An aspartate sits at the edge of a largely hydrophobic, helical surface on the target, a glyoxalase-related protein domain-containing protein from Enterobacteriaceae. The binder is a nanobody that offers this aspartate the backbone of its CDR3 loop. All structures here are modeled, so every effect on binding is a prediction rather than a measurement.

Target sequence: MSKELLMERISRFDLQDQGVEILLALDGFIVNEPLNVRQLKMHAKLMKNTLSTKGIVVKTTQSQELVALFHGFKDWRNAVDQLGSSES

Starting nanobody: QLQLVESGGGLVQAGGSMRLSCAASGTSFLVSMGWHRQAPGKQRELVARIYFNKITYDDSVKGRFTISRDNTKNTVYLQMNSLKVEDTAVYYCAALEITLRRGLGEAPIYWGQGTQVTVSS

Predicted structure:
């Protein structure tokens, strides 16, 4: 996990006011190894849904990007490229 | 536990400058670092904070104080210029950590021990 990139990206999305809740929501789901793109998409959906119950709106593309950074990828495209699943 | 190690402080003449430093132990995930101060007979008040990429200053120090952060060292600095007698206080470093533990995450606040800054006329 690149903590610096994750914080930078939350800020670039103008989500810093909800940044603590976003980080806690990212942490709230266990994703089993080995990782694949389907698991990352599910993590993003679950995190987004959790935040929505608290009145925090995060776009699907934003949630995918944050999940990729949380799992140590440079961005979503890098995650998809490295994991290589066509079924993702 | 996170430990904050403050350095700097001391006696300075009005109009002078001083730099405070605060280093956090280890590889903590810090989403905020900043400085508060407490003058005699007053409540502790925010001086400057970096929260994610957002910097906030108390109005009384804007244009005179500059907060900065070295993320590679988990260290925050407060450059204090054009010091006034009214800036005399104990200055406290504060940090907000995020602990991520598979659904057991917390966001505790930690405080330094404080360092005295005295501005003489």

Numbering runs sequentially along each chain and follows no antibody scheme. The aspartate, target D27, hydrogen-bonds to the backbone of binder residues 101 to 103. Binder F29 in CDR1, F52 in CDR2 and I98 in CDR3 gather around target L23, while binder N53 hydrogen-bonds to target S11.

F29→W is predicted to be favorable for binding. Tryptophan keeps the phenylalanine's contacts with target K3, M7 and L23 and also reaches M1, so the larger ring probably covers more nonpolar surface. Binder Y51 and K54 also gain contact with target Q16. This variant becomes the running best.

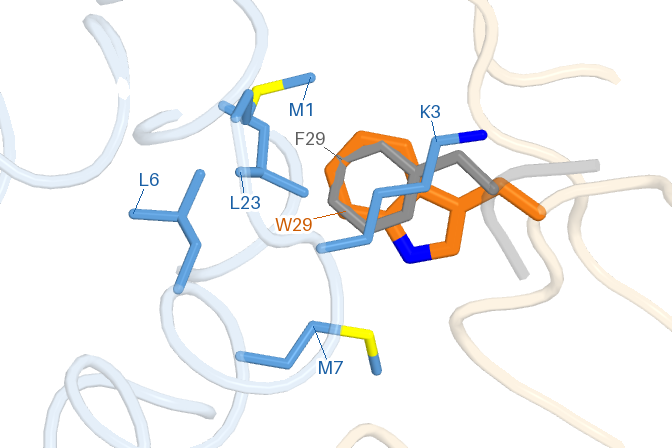
F29→W beside target M1, K3, M7 and L23, with the old side chain gray, the new one orange and target residues blue. The close-ups each come from a single predicted structure, whose polar contacts are dashed; only those that persist from model to model count as bonds in the text.

With I98→F, predicted engagement of the target wanes. The ring retains target L23 but trades V20 for L24. Binder L100 gains target F70, while binder N53 loses a hydrogen bond to target S11, a cost that may outweigh the new packing. The mutation is set aside.

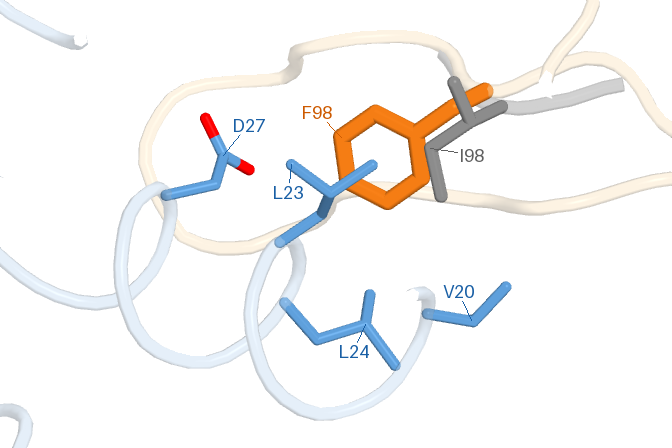
I98→F with target V20, L23, L24 and D27.

The R101→G variant is expected to bind worse and is dropped. Glycine preserves the backbone hydrogen bond to target D27, but binder N53 again loses a bond to target S11. The local contacts do not explain that remote change.

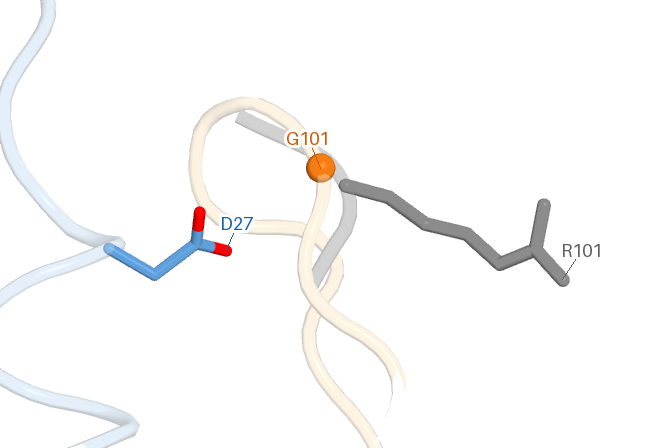
R101→G with target D27.

Together, Y51→L, I98→F and R102→H are computed to favor binding. Leucine keeps target Q16 but gives up the tyrosine's packing against D17 and V20 and its hydrogen bond to the V20 backbone. F98 again exchanges target V20 for L24, and H102 keeps the backbone bond to target D27 while losing contact with I30. Elsewhere, binder N53 gains a hydrogen bond to target Q16, and binder K54 and L100 meet target D17 and F70, respectively. This comparison cannot apportion the credit, and all three mutations enter the running best.

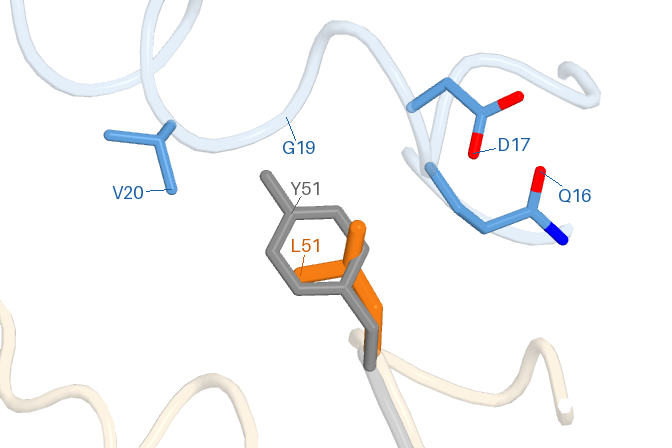
Y51→L with target Q16, D17, G19 and V20.

Modeled engagement falls sharply with G105→D. The glycine backbone hydrogen-bonds to target D27, whereas the variant cannot be placed reliably on the target. A carboxylate so near D27 may be repelled, and any side chain may crowd the loop. G105 stays.

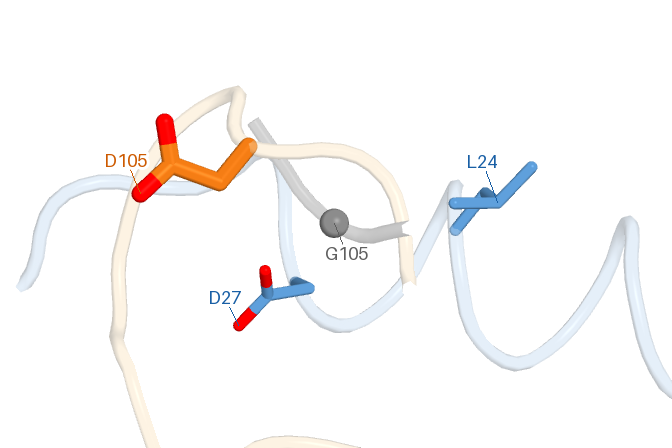
G105→D with target L24 and D27.

The L104→Y variant is predicted to bind about as well as the running best. Leucine and tyrosine both merely graze target D27, which seems to leave the ring little to contribute. L104 is retained.

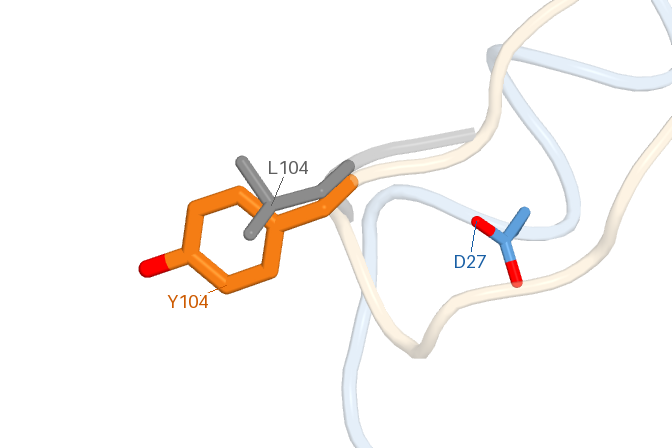
L104→Y with target D27.

The reversion L51→Y is predicted to be strongly unfavorable. Tyrosine reaches beyond target Q16 to D17 and V20, and binder F52 and A107 also gain V20. However, binder N53 loses its hydrogen bonds to target S11 and Q16, and binder K54 leaves target D17. The bulkier ring apparently gains packing at the expense of its neighbors' polar contacts. This comparison isolates the value of leucine in the present background, and L51 stays.

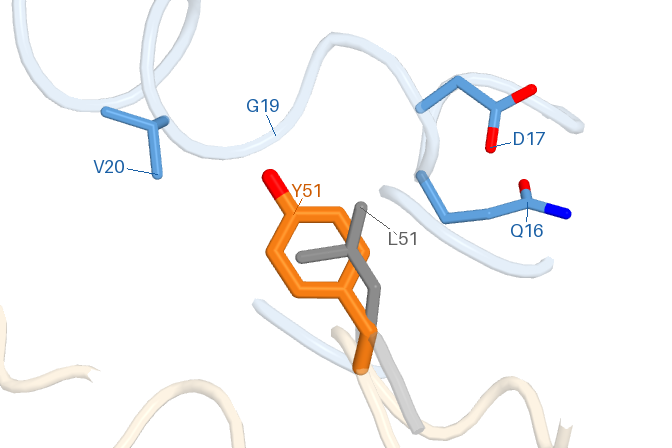
L51→Y with target Q16, D17, G19 and V20.

When F52→I, L100→Y and E106→G are combined, computed engagement drops steeply. No dependable binding arrangement emerges, so only the old contacts can be read. F52 lies against target M7, I10, Q16, G19 and L23, L100 lies against target M1, D27 and F70, and E106 only brushes target L24. Disturbing either packed position could be responsible. None of the mutations is kept.

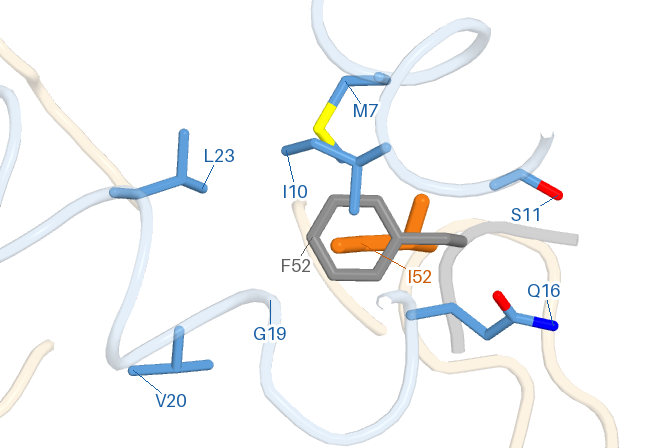
F52→I, from the combined variant, with target M7, I10, Q16, G19 and L23.

The variant carrying F52→I alone is expected to bind worse. Isoleucine holds target M7, I10 and Q16 but loses G19 and L23, suggesting that a short, branched chain cannot span the surface the ring covers. Binder L96 gains target V20, but binder L51 and N53 lose their packing against target Q16 and S11, respectively. F52 stays. The smaller penalty implies that the other mutations added to the preceding loss.

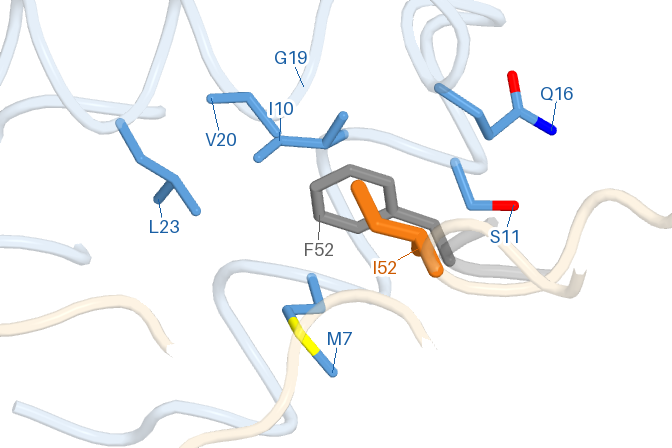
F52→I alone, with target M7, I10, Q16, G19 and L23.

F52→P is computed to be highly unfavorable, and the variant has no trustworthy placement on the target. Proline probably cannot replace the ring's reach from target M7 to L23, and its constrained backbone may also distort CDR2. The running best is unchanged.

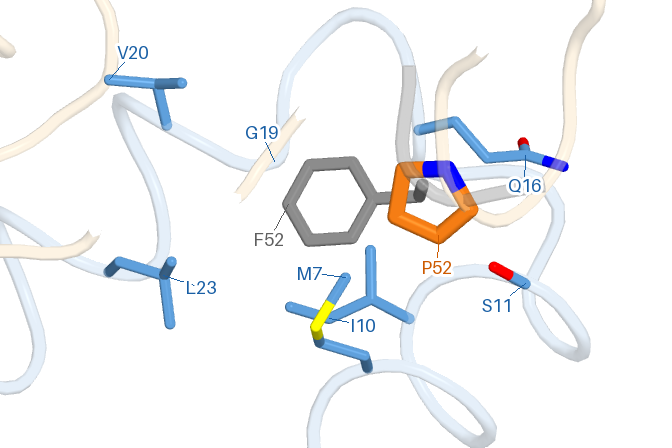
F52→P laid onto the earlier design's pose, with target M7, I10, Q16, G19 and L23.

With R101→G, now made in the current background, predicted engagement intensifies. Arginine and glycine make the same backbone hydrogen bond to target D27, so the contacts do not explain the gain. This time binder N53 loses no bond to target S11. The contrast with the earlier result suggests that the effect depends on the residues now at 51, 98 or 102. G101 joins the running best.

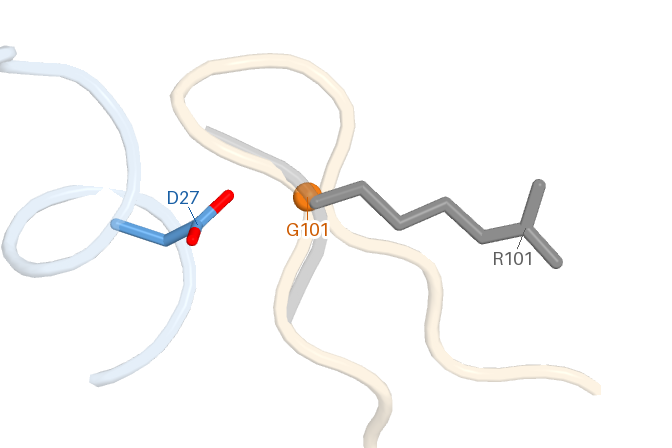
R101→G in the later background, with target D27.

The variant combining F52→R, G103→E and A107→D is predicted to bind far worse, and its position on the target is unresolved. Arginine brings charge to the mostly nonpolar patch around target M7 and L23. Glutamate replaces a glycine whose backbone bonds to the acidic target D27, and aspartate replaces an alanine that scarcely meets target V20. Any of these could contribute, and all are discarded.

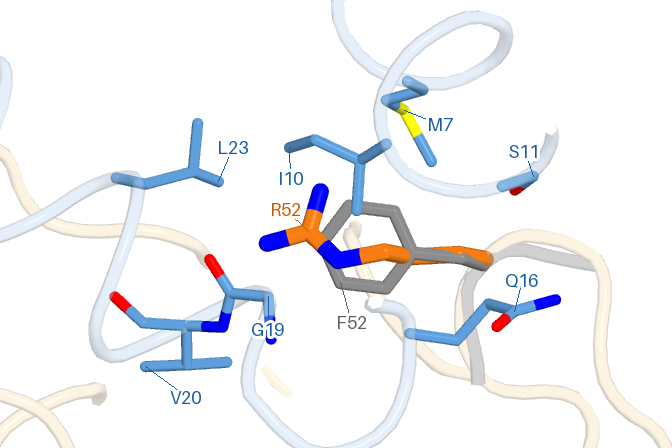
F52→R laid onto the earlier design's pose, with target M7, I10, Q16, G19 and L23.

L104→Q is predicted to be roughly neutral for binding. Like leucine and tyrosine, glutamine makes only glancing contact with target D27, consistent with a position that contributes little to recognition. The running best keeps leucine.

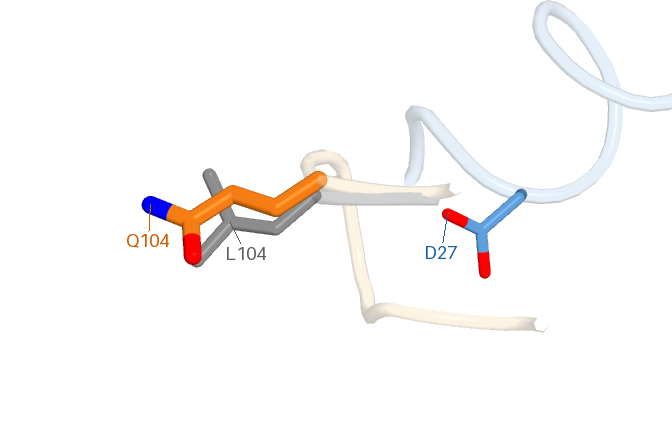
L104→Q with target D27.

Under the joint reversions W29→F, L51→Y and F98→I, modeled engagement weakens greatly. Position 29 loses target M1, and position 98 returns from target L24 to V20. Y51 adds contact with target V20 and a hydrogen bond to the Q16 backbone, but binder N53 loses its own bond to Q16, and binder L100 loses target F70. The result agrees with the single mutations at 29 and 51 but does not isolate position 98. The reversions are rejected.

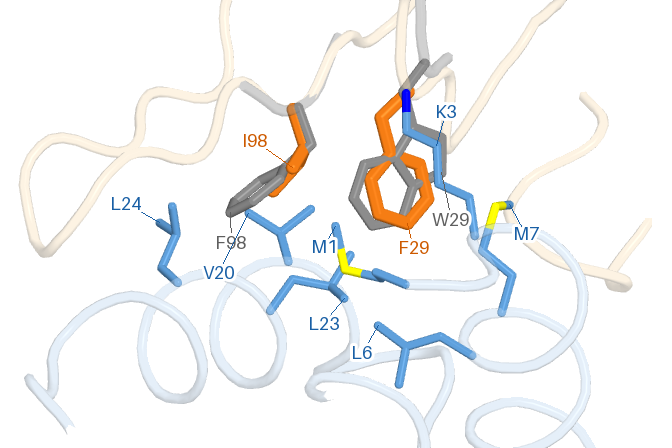
W29→F and F98→I with target M1, K3, M7, V20, L23 and L24.

The G105→H variant is expected to bind worse. Histidine forfeits the backbone bond to target D27 and only skims L24. Binder V31 loses target M7, while binder N53 exchanges its hydrogen bond and packing at target S11 for a backbone bond there and contact with E8. As with aspartate, a side chain at 105 may disturb a loop shape that glycine allows. G105 stays.

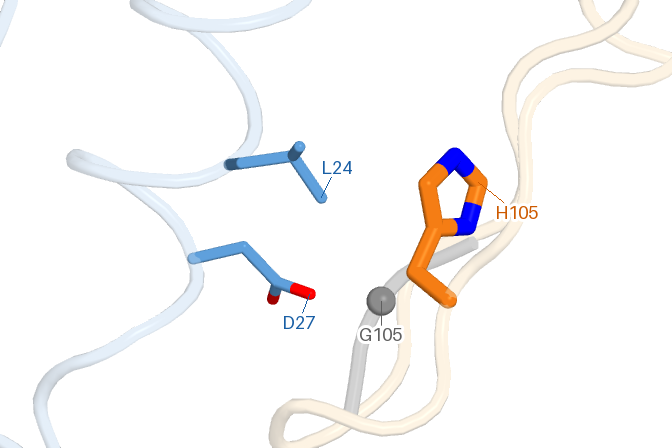
G105→H with target L24 and D27.

L30→K is computed to be strongly unfavorable, although neither side chain does more than brush target M7. The effect appears indirect, perhaps because leucine supports the shape of CDR1. Binder N53 loses its hydrogen bonds to target S11 and Q16 and its packing against S11, gaining a backbone bond to S11 instead. New contacts from binder W29 to target L6 and binder A107 to target V20 evidently do not compensate. L30 is kept.

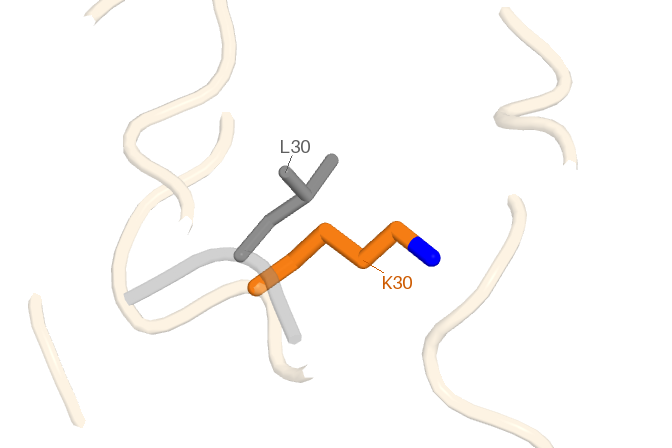
L30→K, with no target residue close enough to be drawn.

The best design overall carries F29→W, Y51→L, I98→F, R101→G and R102→H. It is predicted to bind far better than the starting nanobody, and its interface is modeled with confidence.

Final nanobody: QLQLVESGGGLVQAGGSMRLSCAASGTSWLVSMGWHRQAPGKQRELVARILFNKITYDDSVKGRFTISRDNTKNTVYLQMNSLKVEDTAVYYCAALEFTLGHGLGEAPIYWGQGTQVTVSS

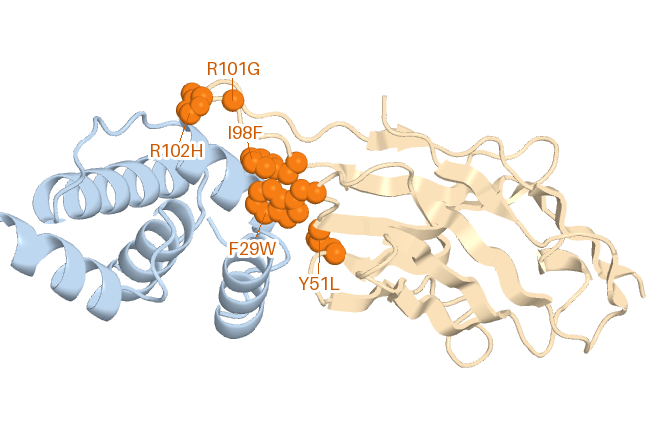
The final complex, with the target pale blue, the binder pale orange and side chains that differ from the start as orange spheres.

The predictions favor a binder that covers the target's hydrophobic surface around M7 and L23 with broad aromatic rings, tryptophan at 29 and phenylalanine at 52. Binder V31, F98 and L100 extend that cover, although F98 appears in an improvement only alongside other mutations. At the polar edge, the models favor leucine over tyrosine at 51, with binder N53 hydrogen-bonded to target S11 and Q16 and binder K54 forming a salt bridge with target D17.

Target D27 is held by the binder's backbone at 101, 102, 103 and 105. Glycine is preferred at 105 and, in the final background, at 101, while 104 tolerates both replacements tried. The predictions argue against removing the ring at 52, adding a side chain at 105, placing lysine at 30, or accepting extra packing at the cost of the hydrogen bonds made by binder N53.